# Minibinder variants against a quaternary ammonium transporter

The binder covers a target surface made largely of loops, with nearby helices and strands filling in the rest. Aromatic rings lie among acidic side chains there, along with threonines and exposed backbone groups available for hydrogen bonding. The target is a quaternary ammonium transporter from the Terrabacteria group, and the sequence shown may be just one domain of it.

Target sequence: MRRFHQIAPLALLAAALLAACGQSASPASSTALVVETAGPVELQPAAEVTAPALEPVGASGAATAPAEAATAPAEATAPAATAAAEATTAPAAEPGTIKIGSKNFTEMFILGELYAQLLEANGFTVERKFDLGATPIAQTAITQGDIDLYPEYTSTGLLEVLQQEPISDTAKLLATLRSEYESKYQLTWLEPSAFNDTNTFAVTQDTATKLGLKTYSDLFAKAADVRLGGPPEFPERNDTKNLEKIYGAQIAGFKSYSQLGTGSLRYDALKSGDVDAIVAFGTDGRIRSDNLVILQDDKQAYPTYNVAPVIRQDALTKYPQVATILSQLGPLLTDSVMQDLNYQVDGPDAKEPAAVAKAFLQSSGLVK

The 66-residue minibinder meets this surface mainly through its first and third helices and the loops between them.

Starting binder: MKKTKLQKELIMAVKKMIEGVDEVGYDARHDYPSESVSMEEIANFSYEKSRKIKKALYKILKILES

Predicted structure:
């Protein structure tokens, strides 16, 4: 089935269903979008302001230890964000307006609302500029000042924005992002979240137990007993070829490879027993709702996709307390937490991202 | 409760429509184009519109499966 064939018939059928349910489908809705980004959004380095040297060195050495020991009950291992947060605890400017963007999918809407509502609880006014689009559009918006802040994945920043080779060392990855974004764009990466929304394999509890699966190495050692499901293009992707090289294995070594879509039908096939494992992302909501096991990439063949707020330096200079306020989220957003938040929105309950974010912040004690 | 042939066909049609929305959202997560979804579709994907459609589809599915 052609991709436009799938989208066009679904859009027409959905419009008819919405009209039948009394929801207005604009008669020109499909054609009213007359302005599209023709070609790629150009990523421009920030203007000439000489970016400071990499901040993370100051984070570790300046050791906010004396000040943090006075106020913090437990001191986190000195990540650069901890030092950045300490550097921004000087007398705060009066809170003002922060423009927060998001990319165009569920996880980014939830993260955008988490940032927005946490800042609002601390006296800020937030202008929400969500649903911007793909990475190049969000990057252009922040470099041009249309937004001050948005959530981004670490390896997306490296691979897509900076167009550099993968970095497997997570600390070096973050240090590189901080140095390059400050020098090129006058942007700062704040504290990353604990969750990693990278490629993974998901299996049932029963299959994991029966075959003794915990890691990708375990999976490939048992591949002849495993029916794998995933997208048609998965075996031929460059990242899949790299996975095969690193593990000394082949996707063809699996018992079978069923060509499934990238949506819910993969999970249905896993649940029905039509396949034993599927290709997934680590924070897919169905992983938690179906009580699945994600396998560990023990040889680190896939890049790390931790999320962090990326903020304009002019906004951070004006409101240094933003770094401290937002640093509270990172440790709380684990894989299982993010899976649950994503499912609340993407699953049948179809909760609003704003409501999901509010409930989480309240249950975590970060807002009232 | 036993479902008619027509009811089973409608359930499958609605699930296929949800699948189509999920495929674009999946590919948008890391800018992964596929045979089903182009980079242009990812770039122009409107989450707000797609979410409203998916929400309505889940309501229909719940009725059909009740």
């Amino acid at each position: 089935m052609r991709r436009f064939h799938q989208i066009a018939p679904l859009a027409l059928l959905a419009a008819a269903l919405l009209a039948a349910c009394g929801q207005s489908a604009s008669p020109a809705s499909s054609t009213a979008l007359v302005v599209e980004t023709a070609g790629p959004v150009e990523l421009q380095p920030a203007a000439e302001v000489t970016a400071p040297a990499l901040e993370p060195v100051g984070a570790s050495g300046a050791a906010t230890a004396p000040a943090e020991a006075a106020t913090a009950p437990a001191e986190a291992t000195a990540p650069a964000a901890t030092a950045a947060a300490e550097a921004t605890t000087a007398p705060a400017a009066e809170p003002g307006t922060i423009k927060i963007g998001s990319k165009n999918f569920t996880e980014m809407f939830i993260l955008g609302e988490l940032y927005a509502q946490l800042l609002e609880a601390n006296g800020f006014t937030v202008e929400r500029k969500f649903d911007l689009g793909a990475t190049p559009i969000a990057q252009t918006a922040i470099t041009q000042g249309d937004i001050d802040l948005y959530p981004e994945y670490t390896s997306t920043g490296l691979l897509e924005v900076l167009q550099q080779e993968p970095i497997s060392d997570t600390a070096k990855l973050l240090a590189t992002l901080r140095s390059e974004y400050e020098s090129k764009y006058q942007l700062t990466w704040l504290e990353p979240s604990a969750f990693n929304d990278t490629n993974t394999f998901a299996v049932t509890q029963d299959t994991a137990t029966k075959l003794g699966l915990k890691t990708y190495s375990d999976l490939f050692a048992k591949a002849a007993d495993v029916r794998l499901g995933g997208p048609p293009e998965f075996p031929e992707r460059n990242d899949t070829k790299n996975l095969e090289k690193i593990y000394g294995a082949q996707i063809a070594g699996f018992k079978s490879y069923s060509q499934l879509g990238t949506g819910s039908l993969r999970y249905d096939a896993l649940k029905s027993g039509d396949v034993d494992a599927i290709v997934a992302f680590g924070t897919d909501g169905r992983i938690r709702s179906d009580n699945l096991v994600i396998l560990q990439d023990d040889k680190q063949a896939y890049p790390t996709y931790n999320v962090a707020p990326v903020i304009r330096q002019d906004a951070l200079t004006k409101y240094p307390q933003v770094a401290t306020i937002l640093s509270q989220l990172g440790p709380l957003l684990t894989d299982s937490v993010m899976q649950d938040l994503n499912y609340q929105v993407d699953g049948p309950d179809a909760k609003e991202p704003a409501a999901v974010a509010k409930a989480f912040l309240q249950s975590s004690g970060l807002v009232k | 409760m036993k479902k008619t042939k027509l009811q089973k066909e409608l359930i499958m049609a609605v699930k296929k429509m949800i699948e189509g929305v999920d495929e674009v959202g999946y590919d948008a997560r890391h800018d992964y184009p596929s045979e089903s979804v182009s980079m242009e579709e990812i770039a122009n994907f409107s989450y707000e519109k797609s979410r409203k459609i998916k929400k309505a589809l889940y309501k229909i599915l719940k009725i059909l499966e009740s």

All structures and outcomes here express how a predictive model sees the interface, and none comes from an experiment. Each design is made from, and compared with, the best one so far, called the template. Mutations are always in the binder.

## Met17 to Val

Met17 to Val leaves computed binding about the same. In helix 1, the methionine only grazes target Leu10 and Leu17, while the valine rests against target Ala14 in a shifted pose. One modest hydrophobic contact seems to be worth about as much as another here. The starting design remains the template.

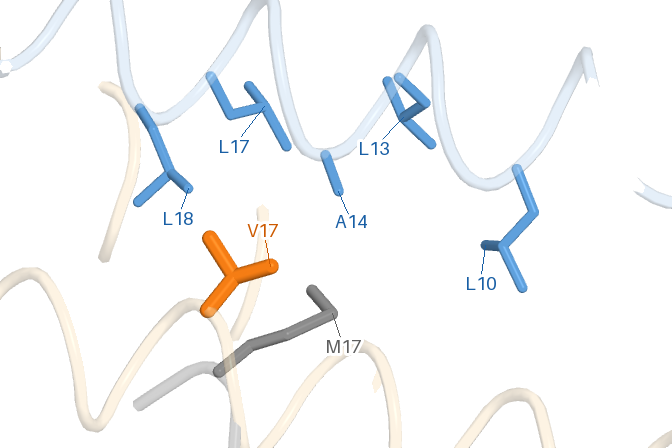
Met17 to Val, with the old side chain in gray, the new one in orange, and target Leu10, Leu13, Ala14, Leu17 and Leu18 in blue. The close-ups each come from a single predicted structure, whose polar contacts are dashed; the text counts only contacts that most of the models share.

## Glu23 to Met

With Glu23 to Met, predicted affinity holds steady. Both side chains lie against target Thr262 from helix 1, which suggests that this contact needs some side-chain bulk at most and gains little from the charge. The template keeps Glu23.

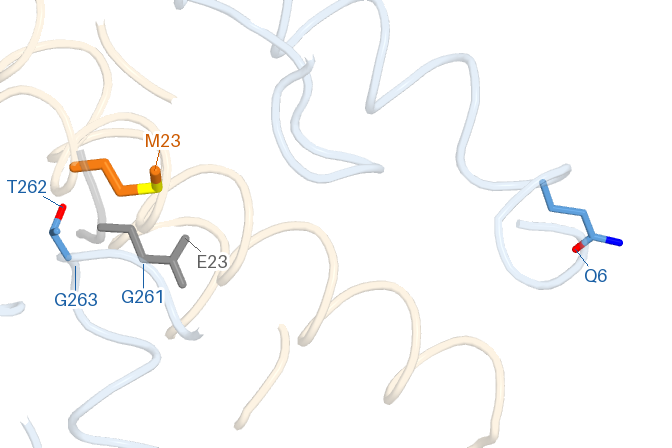
Glu23 to Met, shown with target Gln6, Gly261, Thr262 and Gly263.

## His30 to Ile and Asp31 to Ser

Together, His30 to Ile and Asp31 to Ser make little difference to computed binding. In the loop after helix 1, His30 sits among target Tyr153, Phe281 and Tyr305 and hydrogen bonds to the backbone of target Asp197, while Asp31 bonds to target Thr135. The isoleucine merely brushes target Glu233, and the serine target Ala134.

As the pose shifts, binder Arg29 also loses its salt bridge to target Asp284, and binder Tyr26 gains a hydrogen bond to target Arg237. The losses look greater than the gain, so the contacts do not readily explain the tie. Neither mutation is kept.

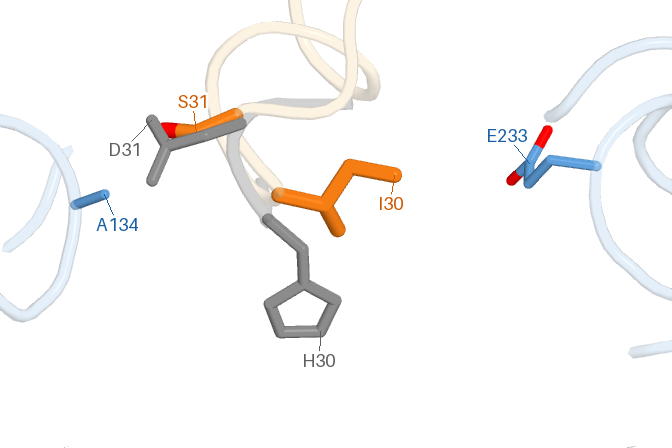
His30 to Ile and Asp31 to Ser near target Ala134 and Glu233, with the old binder laid onto the new pose.

## Tyr26 to Phe

Predicted affinity is essentially unchanged by Tyr26 to Phe. The helix 1 tyrosine contacts target Thr262, Arg266 and Phe281, whereas the phenylalanine retains only Thr262. The hydroxyl and the extra contacts apparently add little in this setting. Tyr26 stays.

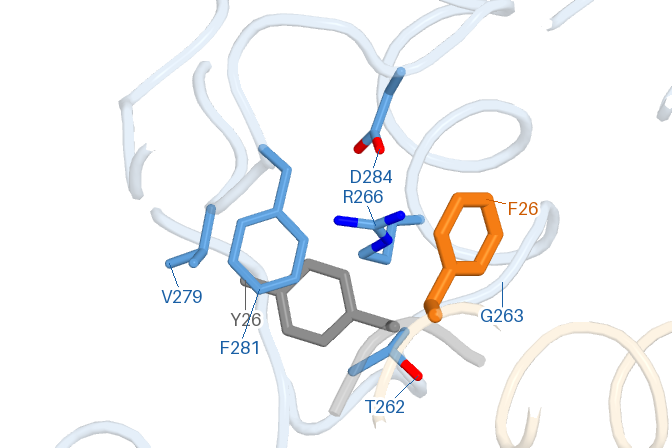
Tyr26 to Phe, with target residues including Thr262, Arg266, Phe281 and Asp284.

## Gly20 to Glu and Arg51 to His

Computed binding goes up when Gly20 to Glu is paired with Arg51 to His. In helix 1, the glycine has no consistent partner, and the glutamate reaches target Arg3. In helix 3, the histidine preserves the arginine's hydrogen bonds to the backbone of target Ala350 and Lys351. It gives up a salt bridge to target Glu352 and contact with Pro353, settling against target Val345 and Ala350 instead.

Elsewhere, binder Leu10 meets target Leu17 and binder Lys54 presses against target Asp346, while binder Tyr47 loses its hydrogen bond to target Thr106. Replacing glycine may steady helix 1, and the compact ring may fit its site better, but this design cannot separate the two effects. Both mutations enter the template.

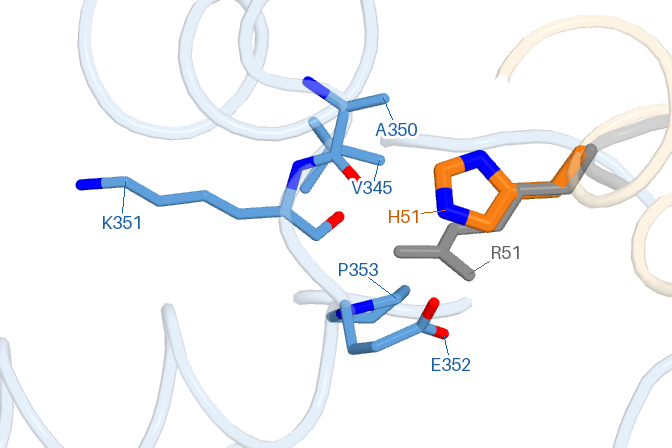
Arg51 to His beside target Val345, Ala350, Lys351, Glu352 and Pro353, with the old binder laid onto the new pose.

## Tyr32 to Asn

Tyr32 to Asn has no clear effect on predicted affinity. This loop tyrosine hydrogen bonds to target Asn199 and Asp239 and lies against Arg237 and Phe281. The smaller asparagine replaces all of that with a hydrogen bond to target Arg237. Either the new bond compensates or the ring contributes less than its contacts imply. The template is unchanged.

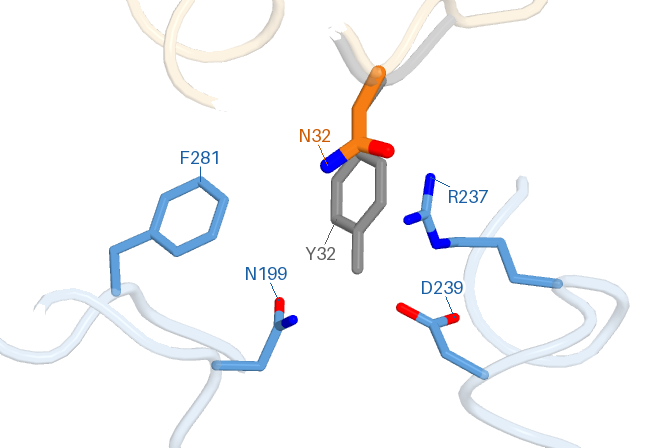
Tyr32 to Asn among target Asn199, Arg237, Asp239 and Phe281.

## Asp27 to Tyr

Asp27 to Tyr increases predicted affinity by a large margin. The helix 1 aspartate scarcely reaches target Thr262, and in the starting design it lies close to the like charge of target Glu233. Tyrosine fits against both residues and hydrogen bonds to Glu233. The likely benefit is that an acid poorly suited to its surroundings gives way to a neutral ring, long enough to make contact and able to donate a hydrogen bond.

The shifted pose also brings binder Tyr26 against target Pro231 and lets binder Glu19 bond to the backbone of target Thr262, although binder Glu23 loses touch with that threonine. This design becomes the template.

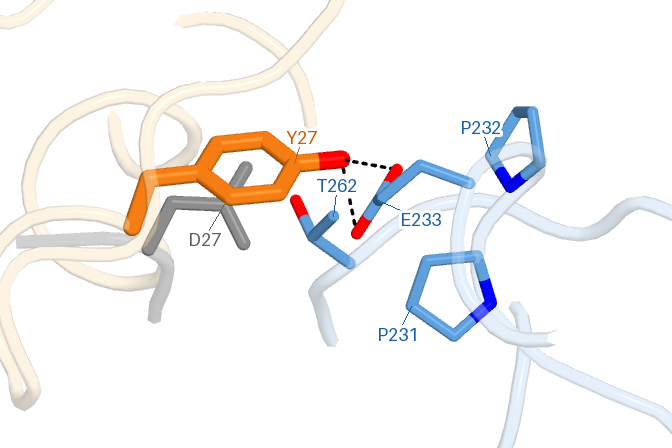
Asp27 to Tyr, shown with target Pro231, Pro232, Glu233 and Thr262.

## Gly25 to Gln

With Gly25 to Gln, computed binding goes up. Glycine, in helix 1, makes only glancing contact with target Phe105. Glutamine lies along that ring and hydrogen bonds to both the backbone and the side chain of target Thr106. It probably fills a gap while satisfying polar groups, and it may also favor the helix more than glycine does.

Binder Tyr47 regains its bond to target Thr106, and binder His30 trades packing against target Tyr153 and Asp197 for Thr198. Gln25 is carried forward.

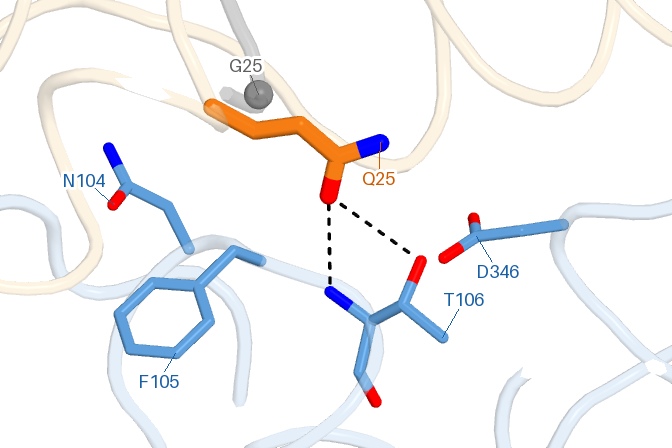
Gly25 to Gln beside target Asn104, Phe105, Thr106 and Asp346.

## Tyr26 to Phe alongside Gln25 and Tyr27

On the current template, Tyr26 to Phe again leaves computed binding level. Phenylalanine keeps the tyrosine's contacts with target Pro231, Thr262 and Phe281 and adds Arg266. A tie in two different backgrounds strengthens the inference that the hydroxyl is dispensable. The template retains tyrosine.

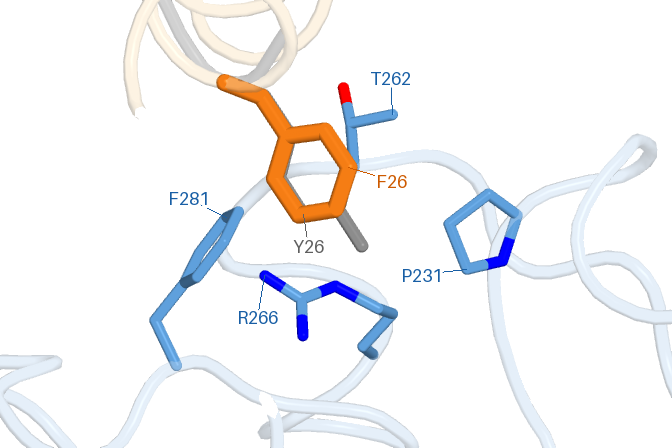
Tyr26 to Phe among target Pro231, Thr262, Arg266 and Phe281, with the old binder laid onto the new pose.

## Glu48 to His

Predicted affinity barely moves with Glu48 to His. The helix 3 glutamate leans on target Phe109 and sits near the like charge of target Asp131, to which its backbone hydrogen bonds. Histidine keeps the backbone bond and removes the repulsion but loses the Phe109 contact. These effects may be small or may offset each other. Glu48 remains.

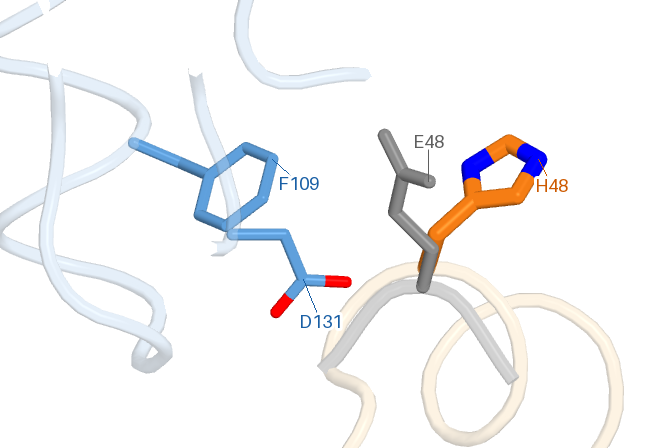
Glu48 to His next to target Phe109 and Asp131.

## Arg29 to Phe

Computed binding goes down sharply with Arg29 to Phe. From the end of helix 1, the arginine contacts target Phe105 and Phe281 and forms salt bridges with target Asp197 and Asp284. Phenylalanine holds on to Phe105 alone. As the pose changes, binder Gln25 also loses its contact with target Phe105 and its bond to the Thr106 backbone.

Arginine plausibly suits this site because its flat, charged tip can lie against rings while pairing with acids, and phenylalanine offers the acids nothing. The mutation is dropped.

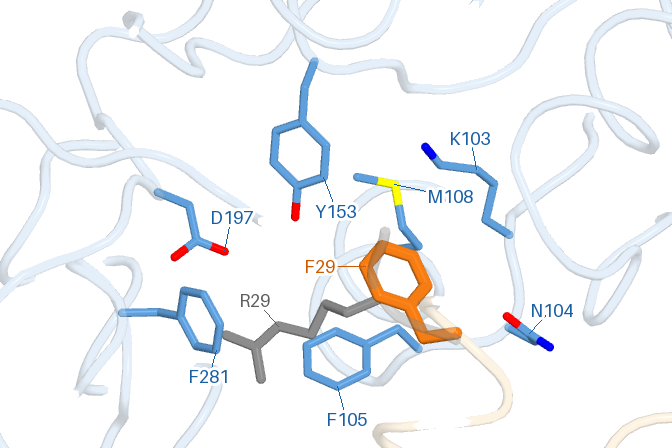
Arg29 to Phe, with target residues including Phe105, Tyr153, Asp197 and Phe281.

## Glu48 to Trp

Glu48 to Trp gives about the same predicted affinity as the template. Tryptophan preserves both the contact with target Phe109 and the backbone bond to target Asp131, without the negative charge. Since that brings no clear gain, the repulsion is probably minor. The template stays as it is.

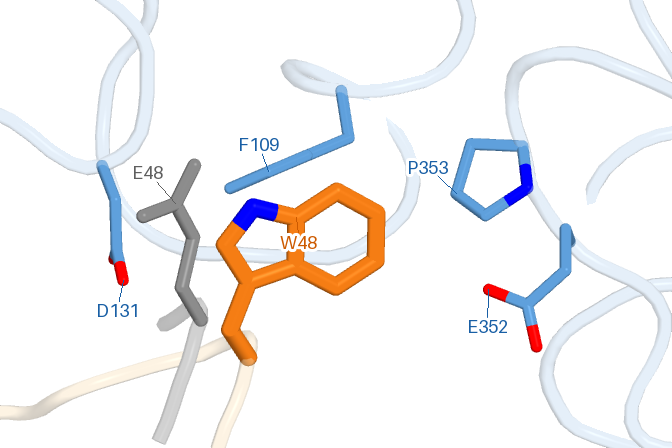
Glu48 to Trp, shown with target Phe109, Asp131, Glu352 and Pro353.

## Glu48 to Asn

Computed binding is likewise flat for Glu48 to Asn. Asparagine still touches target Phe109 and adds a hydrogen bond to target Asp131 on top of the backbone one, while binder Tyr47 loses its bond to target Thr106. Every residue tried at position 48 makes the backbone bond, which may be why the side chain matters so little. Glu48 is retained.

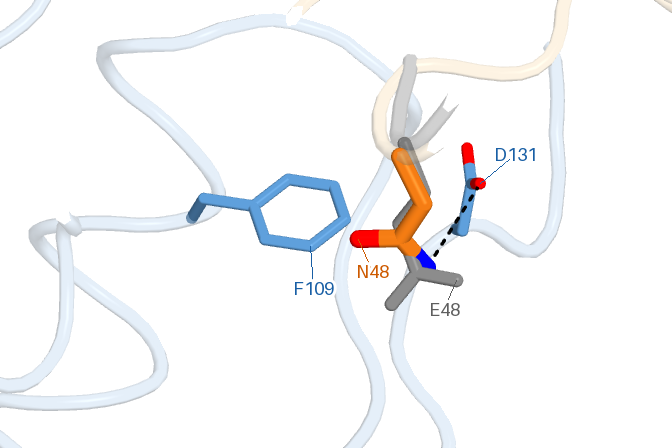
Glu48 to Asn beside target Phe109 and Asp131.

## Glu20 to Trp

Glu20 to Trp produces no appreciable change in predicted affinity. In this template the helix 1 glutamate no longer has a persistent target partner. Tryptophan reaches target Ser26 and Pro27, away from the main site, and these contacts seem to add little. The mutation is not carried forward.

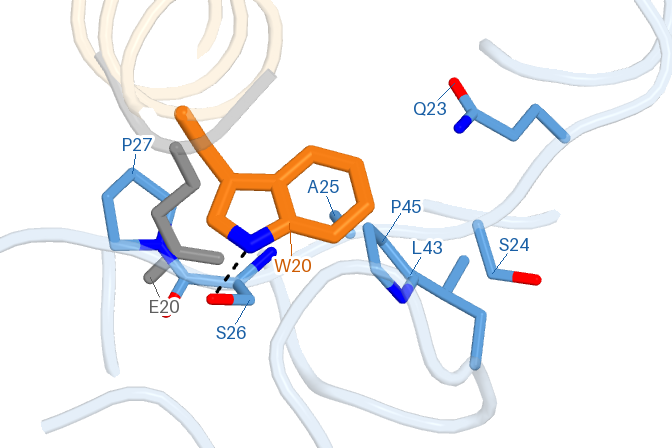
Glu20 to Trp, with target residues including Ser24, Ala25, Ser26 and Pro27.

## The best design

The top-ranked design carries Gly20 to Glu, Gly25 to Gln, Asp27 to Tyr and Arg51 to His. Its predicted affinity is far higher than that of the start, and its interface is modelled with confidence.

Final binder: MKKTKLQKELIMAVKKMIEEVDEVQYYARHDYPSESVSMEEIANFSYEKSHKIKKALYKILKILES

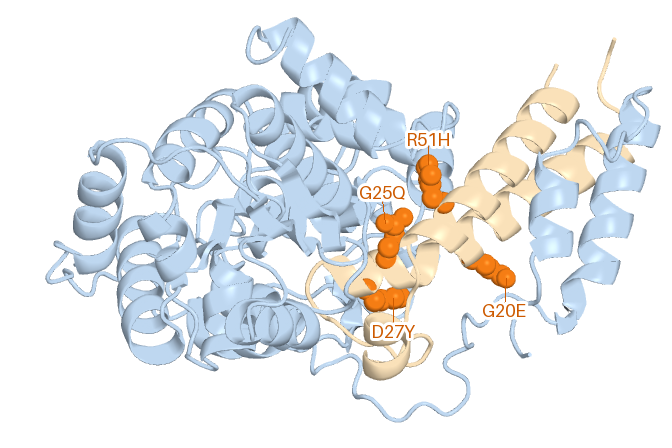
The whole final complex, with the target in pale blue, the binder in pale orange, and the side chains that differ from the start as orange spheres.

## What this target wants from a binder

The predictions point most clearly to the end of binder helix 1, where they favor side chains that combine packing with a matched polar group. These are glutamine at 25 for target Phe105 and Thr106, tyrosine at 27 for target Glu233 and Thr262, and arginine at 29 for target Asp197, Asp284 and the nearby rings. Either tyrosine or phenylalanine serves at 26. Histidine at 51 and glutamate at 20 are favored as a pair, although tryptophan does about as well at 20.

Binder Glu19 bonds to the target backbone from Thr262 to Leu265, binder Tyr47 nestles against target Phe105 and Phe109, and the binder's lysines at 54, 55 and 62 pair with target acids. These positions are never varied, so their value is inferred from contacts alone. Binder positions 17, 23, 30, 31, 32 and 48 tolerate the replacements tried.

The predictions argue against leaving glycine at 25, placing an acid at 27, or exchanging the positive charge at 29 for a plain hydrophobic ring.